# Reading a nanobody interface on TusB, mutant by mutant

The surface this nanobody covers on TusB, a sulfurtransferase complex subunit from Halomonas, is built from two helical stretches and the loops that follow them. It mixes hydrophobic side chains with exposed backbone and a few charges.

Target sequence: MILHILNRAPASGPVASQALMAMKDEDTLLLIEDAVLAIMFPDWEGWQQLEGRIYLLEEDVRARGLENAVNHDACCCINVDAFVDLTERATQSVSWF

Starting nanobody: QVQLQESGGGLVQAGGSLRLSCAASGSTVDDQPFGWYRQAPGKLRELVAAIIDGDSIYYADSVKGRFTISRDNAKNTVYLQMNSLKAEDTAVYYCNALVREGPRPKFYWGQGTQVTVSS

Folding the sequences together gives this model.
Amino acid sequence: MILHILNRAPASGPVASQALMAMKDEDTLLLIEDAVLAIMFPDWEGWQQLEGRIYLLEEDVRARGLENAVNHDACCCINVDAFVDLTERATQSVSWF
Amino acid sequence: QVQLQESGGGLVQAGGSLRLSCAASGSTVDDQPFGWYRQAPGKLRELVAAIIDGDSIYYADSVKGRFTISRDNAKNTVYLQMNSLKAEDTAVYYCNALVREGPRPKFYWGQGTQVTVSS
Repeated sequence: MILHILNRAPASGPVASQALMAMKDEDTLLLIEDAVLAIMFPDWEGWQQLEGRIYLLEEDVRARGLENAVNHDACCCINVDAFVDLTERATQSVSWF
Repeated sequence: QVQLQESGGGLVQAGGSLRLSCAASGSTVDDQPFGWYRQAPGKLRELVAAIIDGDSIYYADSVKGRFTISRDNAKNTVYLQMNSLKAEDTAVYYCNALVREGPRPKFYWGQGTQVTVSS
């Protein structure tokens, strides 16, 4: 399982699409910083492609006032401790900035 | 139930300005995220600007410095001021409210307003 980390919103250049193209079925995606704005992109292909394999860093969600907008059926908010655990369980982490 | 009505679209020359309005009912504009989206023919709908929290505003790179999102809580209305319009801004513009109803958030869309920029 490779952990992919993305900090760009879906409409901010090609980086989000590049991450999706590189991911395998067992890989997971963590959204940090402005990437948590994916919540405001209901048509983003990542929601269907990665159903159940998307994490949001809760500090970044809270900083942007998005706590009440999270669809917990589609993704999971995690804190820093859970992020560290995820990186320890992954065979590799790849950052998409 | 939330209802959104866009207005203010039309035909404008490149370099011109338009102000879009999104009147909301069934919810207030001051307590949930609002976004302006646009969709050109044959393209996916893209987020143009959003007011998320009182201090958190997002703009797409293609419109930064030209477009301004705002809200008027007394009128329960969200605005998009569009300046220095370009032909590539031609699209149907939708407003959207993201409202938590029970355990899940739900997107409410307006019907859209056409913006056409002539060169």

Numbering runs sequentially along each chain, with no antibody scheme. Every structure and every change in binding here is computed, and none is measured. Each mutant is made from, and compared with, the best design so far, called the parent sequence.

## 1. Ile52Asp

Problem: Ile52, in the binder's CDR2, rests against the target's Gly65 and Leu66. What happens to predicted affinity when Ile52Asp is introduced?

Solution: Predicted affinity falls, and no reliable binding pose emerges. A carboxylate is probably costly to bury against a leucine, where it loses water and finds no countercharge.

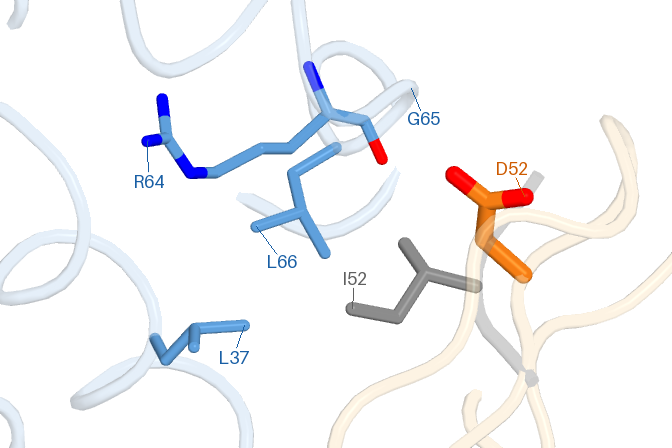
Ile52Asp laid onto the parent's pose near target Leu37, Arg64, Gly65 and Leu66, with the old side chain gray, the new one orange and target residues blue. Each close-up shows one of several predicted models, with close polar atoms joined by dashes; the text counts only contacts that most of the models share.

## 2. Pro33Val

Problem: Pro33, in CDR1, lies against the target's Met40. What's the likely effect of Pro33Val?

Solution: Likely a loss in binding, with the complex left uncertain. Valine is also small and hydrophobic, so proline's ring shape or its restraint on the backbone may be what matters.

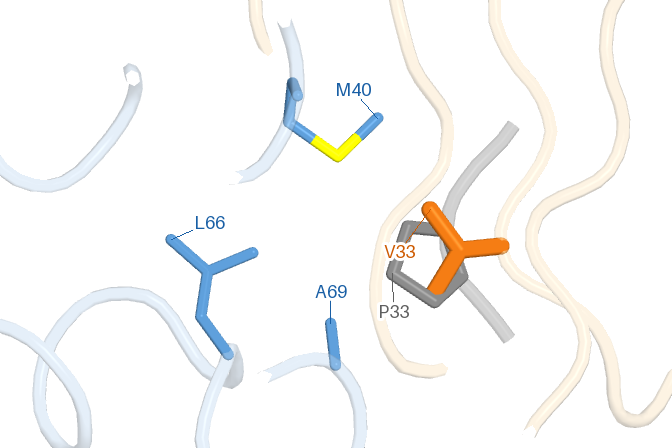
Pro33Val beside target Met40, Leu66 and Ala69.

## 3. Gly35Met

Problem: Gly35, in CDR1, only grazes the target's Met40. Would you expect Gly35Met to bind more tightly or more loosely than the parent sequence?

Solution: More loosely, by prediction, and the binder cannot be placed with confidence. There may be too little room here for a long side chain.

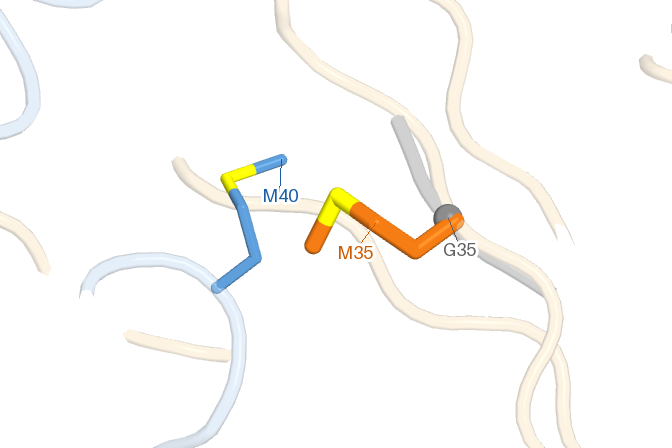
Gly35Met beside target Met40.

## 4. Ile52Val

Problem: Binder Ile52 touches the target's Gly65 and Leu66. Is Ile52Val predicted to bind worse?

Solution: No, about equally. Valine loses Gly65 but still meets Leu66, which suggests that the hydrophobic contact with leucine is the more important one. The parent keeps isoleucine.

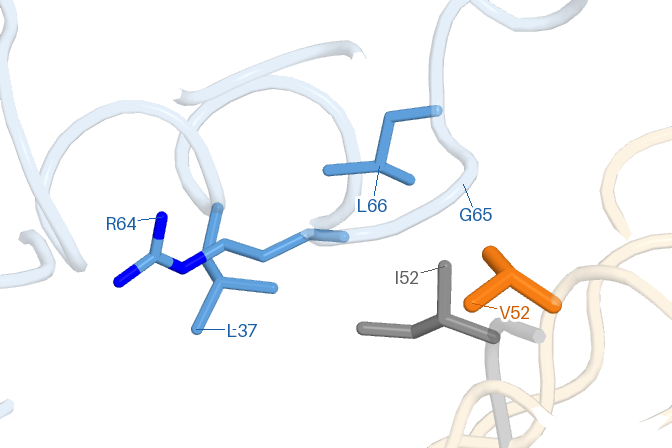
Ile52Val near target Leu37, Arg64, Gly65 and Leu66.

## 5. Ser56Leu

Problem: Ser56, in CDR2, sits against the target's Arg64. Say whether Ser56Leu raises predicted binding.

Solution: It doesn't; predicted binding is flat. Leucine touches the same arginine and gains no other partner, so the extra hydrophobic bulk seems to add little. Serine stays.

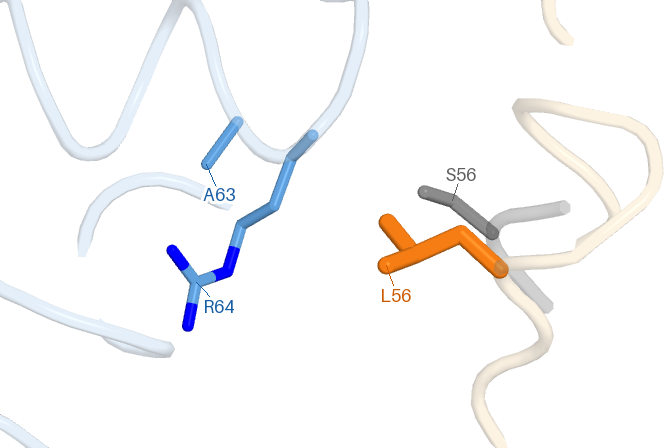
Ser56Leu beside target Ala63 and Arg64.

## 6. Gly35Ser + Leu98Gly

Problem: Binder Gly35 brushes the target's Met40, while Leu98, in CDR3, leans on its Ala69. Does Gly35Ser + Leu98Gly leave predicted binding better or worse?

Solution: Worse, with no dependable pose. Removing leucine could leave a hollow over Ala69, and serine could crowd position 35, but this mutant cannot separate the two effects.

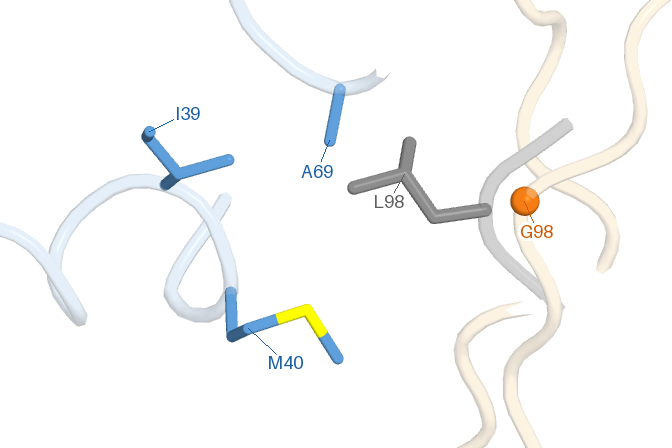
Leu98Gly laid onto the parent's pose near target Ile39, Met40 and Ala69.

## 7. Arg100Trp + Phe107Leu

Problem: In CDR3, Arg100 lies against the target's Asn68 and hydrogen-bonds to the backbone of Asn68 and Val70. Binder Phe107 covers the target's Met40 and Pro42. What happens to affinity with Arg100Trp + Phe107Leu?

Solution: Predicted affinity falls, and the binder's placement becomes unclear. Tryptophan cannot reproduce arginine's spread of hydrogen-bond donors, and leucine lacks a flat ring. Either change, or both, could be responsible.

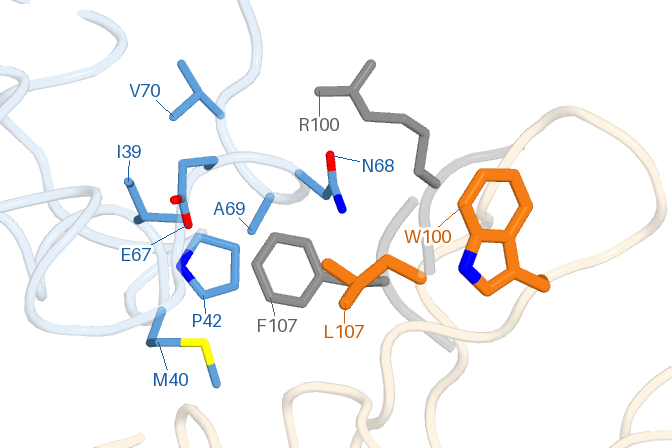
Arg100Trp + Phe107Leu laid onto the parent's pose near target Met40, Pro42, Asn68 and Val70.

## 8. Phe107His

Problem: Binder Phe107 spans the target's Met40 and Pro42. What's the likely effect of Phe107His?

Solution: Likely a gain in binding, and this mutant becomes the parent sequence. Histidine keeps Pro42 but gives up Met40, and binder Arg100 stops resting against Asn68. These losses do not explain the gain; perhaps a smaller, more polar ring suits a spot near exposed target backbone.

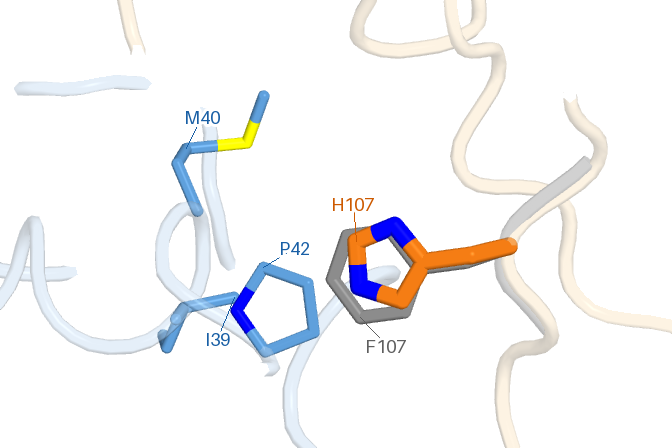
Phe107His beside target Ile39, Met40 and Pro42.

## 9. His107Lys

Problem: Binder His107 now rests on the target's Pro42. Should His107Lys bind more tightly or more loosely than the parent sequence?

Solution: Far more loosely, the prediction says, and no convincing complex forms. Rings often stack well on proline, whereas lysine offers no flat face and brings a charge that may go unpaired.

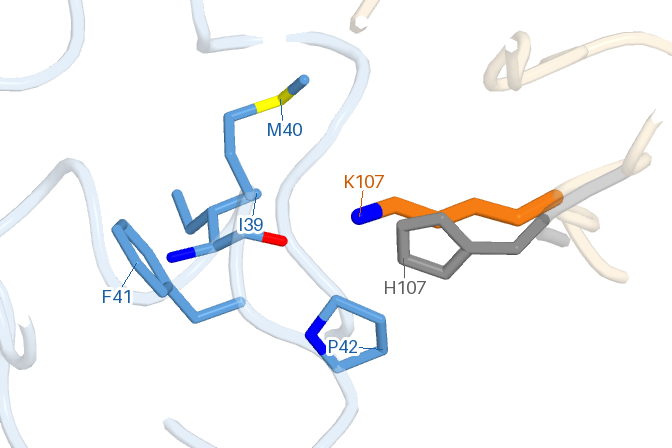
His107Lys laid onto the parent's pose near target Ile39, Met40, Phe41 and Pro42.

## 10. Phe34Val

Problem: Phe34, in CDR1, has only marginal contact with the target's Met40. Is Phe34Val expected to bind worse?

Solution: No, better, and it is carried forward. Valine is just as marginal to Met40, but binder His107 gains a hydrogen bond to the backbone of the target's Ile39. The benefit is probably indirect, with a smaller side chain letting the binder's loops settle differently.

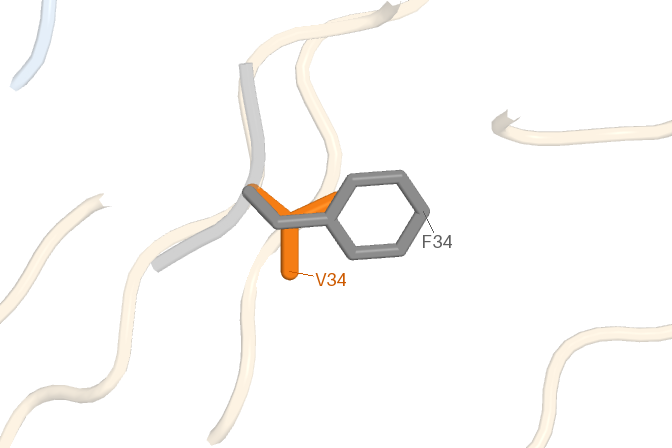
Phe34Val, with no target residue close enough to be drawn.

## 11. Asp31Asn + Arg104Lys

Problem: Asp31, in CDR1, has no steady target contact. Arg104, in CDR3, began with a salt bridge to the target's Asp73, but in the current parent it only skims Asn71 and Asp73. Say whether Asp31Asn + Arg104Lys raises predicted binding.

Solution: It does, and both mutations join the parent sequence. Lys104 lies against Asp73 and forms a salt bridge, while Asn31 still has no regular partner. The restored ion pair is a plausible cause, but removing a negative charge near an acidic target could also help, and neither mutation is tried alone.

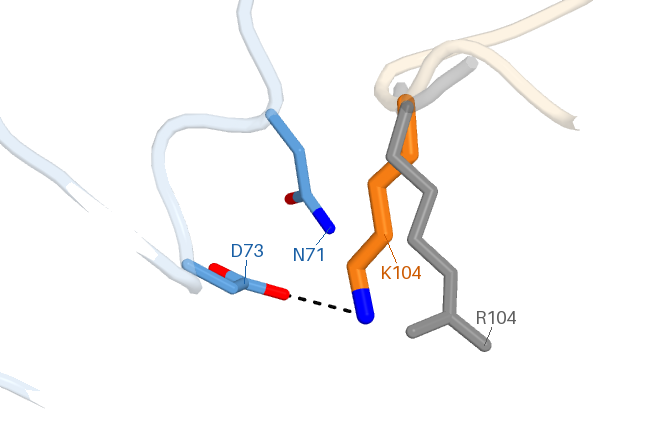
Arg104Lys beside target Asn71 and Asp73.

## 12. Asp53Glu

Problem: Asp53, in CDR2, nestles against the target's Gly65. Tell me whether Asp53Glu leaves predicted binding better or worse.

Solution: Worse. Glutamate keeps Gly65 and adds a hydrogen bond to the target's Asn68, but binder Ser56 loses one that it makes in the parent to the backbone of Arg64. The longer side chain may shift CDR2, so that the new bond costs more than it brings.

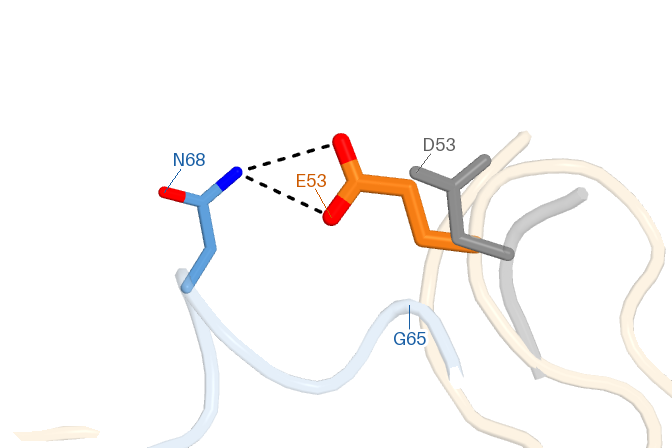
Asp53Glu beside target Gly65 and Asn68.

## 13. Val34Met + Asp53Ser

Problem: Binder Val34 is at the fringe of the target's Met40, and binder Asp53 touches its Gly65. What happens to affinity with Val34Met + Asp53Ser?

Solution: Predicted affinity holds steady, and the parent stays. Met34 remains peripheral, Ser53 hydrogen-bonds to the Gly65 backbone, and binder Lys104 shifts its packing from Asp73 to Asn71. A short polar residue may suffice at 53, although the two mutations could be offsetting each other.

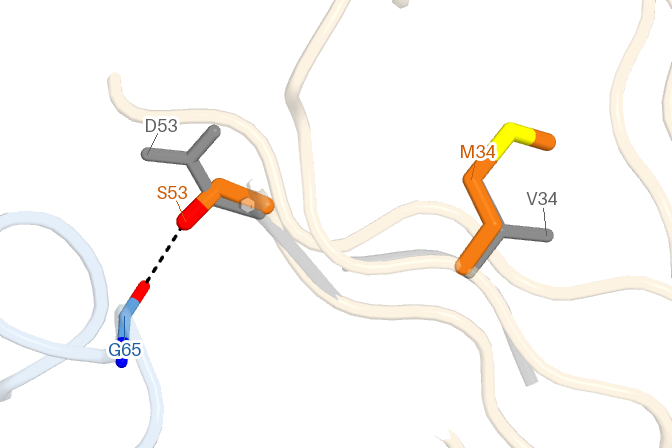
Val34Met + Asp53Ser, with target Gly65 drawn.

## 14. Ile52Met

Problem: Binder Ile52 still lies over the target's Gly65 and Leu66. What's the likely effect of Ile52Met?

Solution: Likely a gain in binding, giving a new parent sequence. Methionine keeps both partners, and binder Pro33 now also reaches Leu66. Ser56 loses its hydrogen bond to the Arg64 backbone, and Lys104 no longer presses against Asp73, though their salt bridge persists. A flexible, unbranched hydrophobic chain probably lets the binder close more snugly around Leu66.

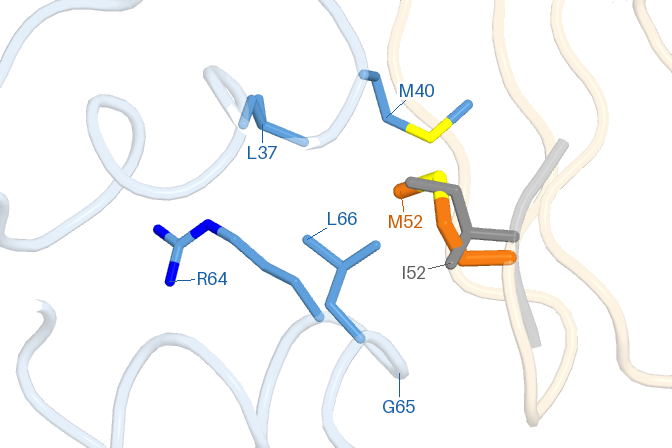
Ile52Met near target Leu37, Met40, Arg64, Gly65 and Leu66.

## 15. Arg100Ile

Problem: Binder Arg100 hydrogen-bonds to the target's Asn68 side chain and to the backbone of Asn68 and Val70. Would you expect Arg100Ile to bind more tightly or more loosely?

Solution: More loosely, as modelled. Isoleucine touches Asn68, but its side chain cannot form hydrogen bonds. Backbone carbonyls near a helix end welcome donors, and hydrophobic contact appears to be a poor substitute.

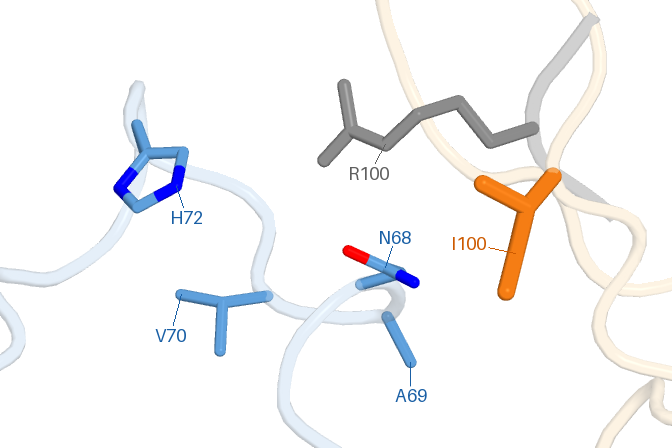
Arg100Ile beside target Asn68, Ala69, Val70 and His72.

## 16. Ile57Thr

Problem: Ile57, in CDR2, makes no lasting contact with the target. Is Ile57Thr predicted to bind worse?

Solution: No, about equally, and isoleucine is retained. Threonine finds no partner either, so the change in polarity probably goes unfelt at the interface.

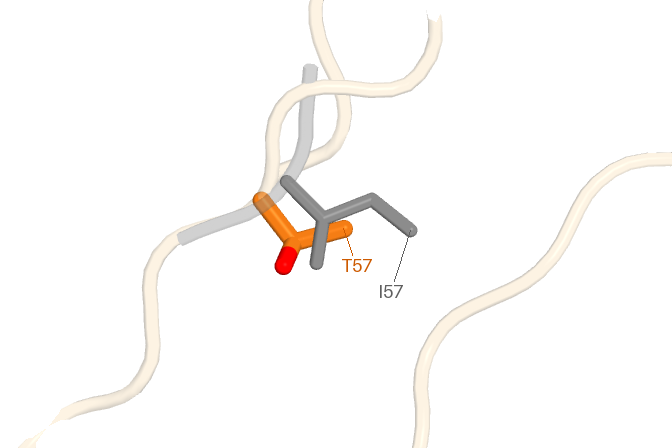
Ile57Thr, with no target residue near enough to show.

## 17. Gly35Trp

Problem: Binder Gly35 lies just within reach of the target's Met40. Say whether Gly35Trp raises predicted binding.

Solution: It doesn't; it lowers predicted binding sharply and leaves no trustworthy pose. Every mutant that puts a side chain here fares worse, which suggests that glycine leaves space needed by Met40 or by the binder's own neighboring residues.

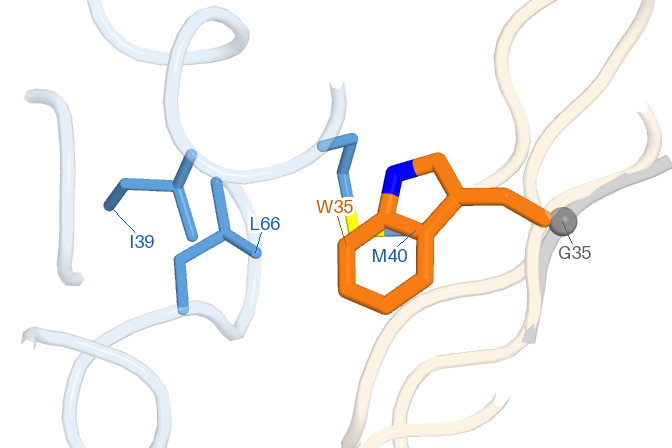
Gly35Trp laid onto the parent's pose near target Ile39, Met40 and Leu66.

## 18. Val29Ile

Problem: Val29, in CDR1, has no consistent partner on the target. Tell me whether Val29Ile leaves predicted binding better or worse.

Solution: Neither; it looks about equal, and valine stays. Isoleucine also makes no steady contact, so its extra carbon probably has nothing on the target to engage.

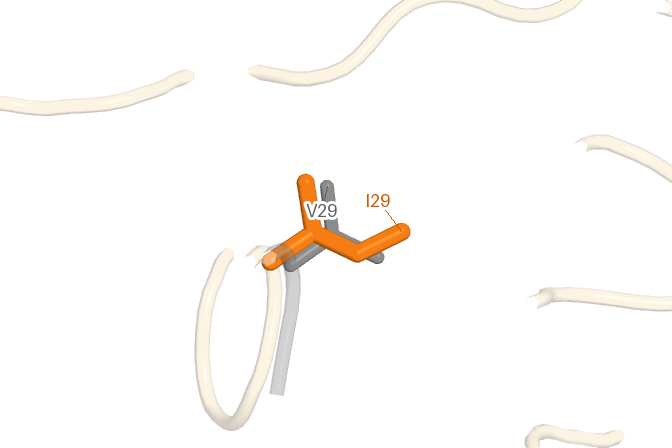
Val29Ile, with no target residue within drawing range.

## What this target wants from a binder

The best design overall is mutant 14, which carries Asp31Asn + Phe34Val + Ile52Met + Arg104Lys + Phe107His. It is predicted to bind far better than the starting nanobody, with a confidently modelled interface.

Final nanobody: QVQLQESGGGLVQAGGSLRLSCAASGSTVDNQPVGWYRQAPGKLRELVAAIMDGDSIYYADSVKGRFTISRDNAKNTVYLQMNSLKAEDTAVYYCNALVREGPKPKHYWGQGTQVTVSS

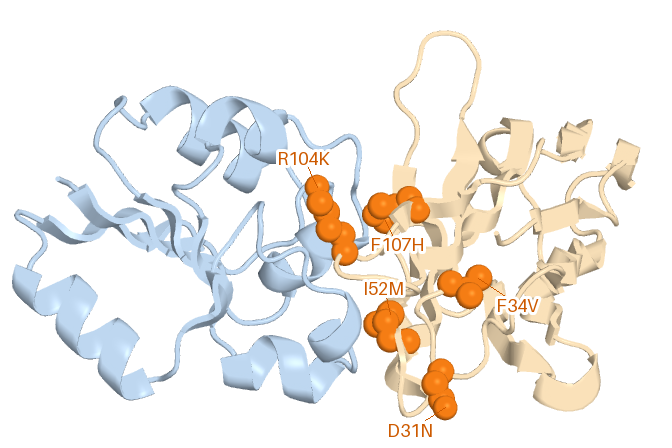
The whole final complex, with the target pale blue, the binder pale orange and the side chains that differ from the start as orange spheres.

The predictions favor close hydrophobic packing around the target's Met40 and Leu66: proline at binder position 33, glycine at 35 and a nonpolar residue at 52, where methionine does best. Just behind this patch, valine is preferred to phenylalanine at 34. Over the target's Pro42, they favor a compact ring, histidine, at binder position 107.

Along the polar edge, they favor arginine at 100 to hydrogen-bond with the target's Asn68 and Val70, a short polar residue at 53 beside Gly65, and lysine at 104 facing Asp73, although that lysine is only tried together with Asn31.

Other contacts persist without being tested in isolation. In the binder's framework, Tyr37 hydrogen-bonds to the Met40 backbone, Arg45 pairs with Asp43, Leu47 meets Phe41 and Trp109 meets Pro42. In its loops, Tyr58 covers Leu37, Leu98 covers Ala69, and Pro105 lies along Ala69 to Asn71. Binder positions 29, 56 and 57 tolerate the substitutions tried.

The predictions argue against bulk at 35, valine at 33, aspartate at 52, glutamate at 53, lysine at 107, and trading the hydrogen-bond donors of Arg100 for a hydrophobic side chain.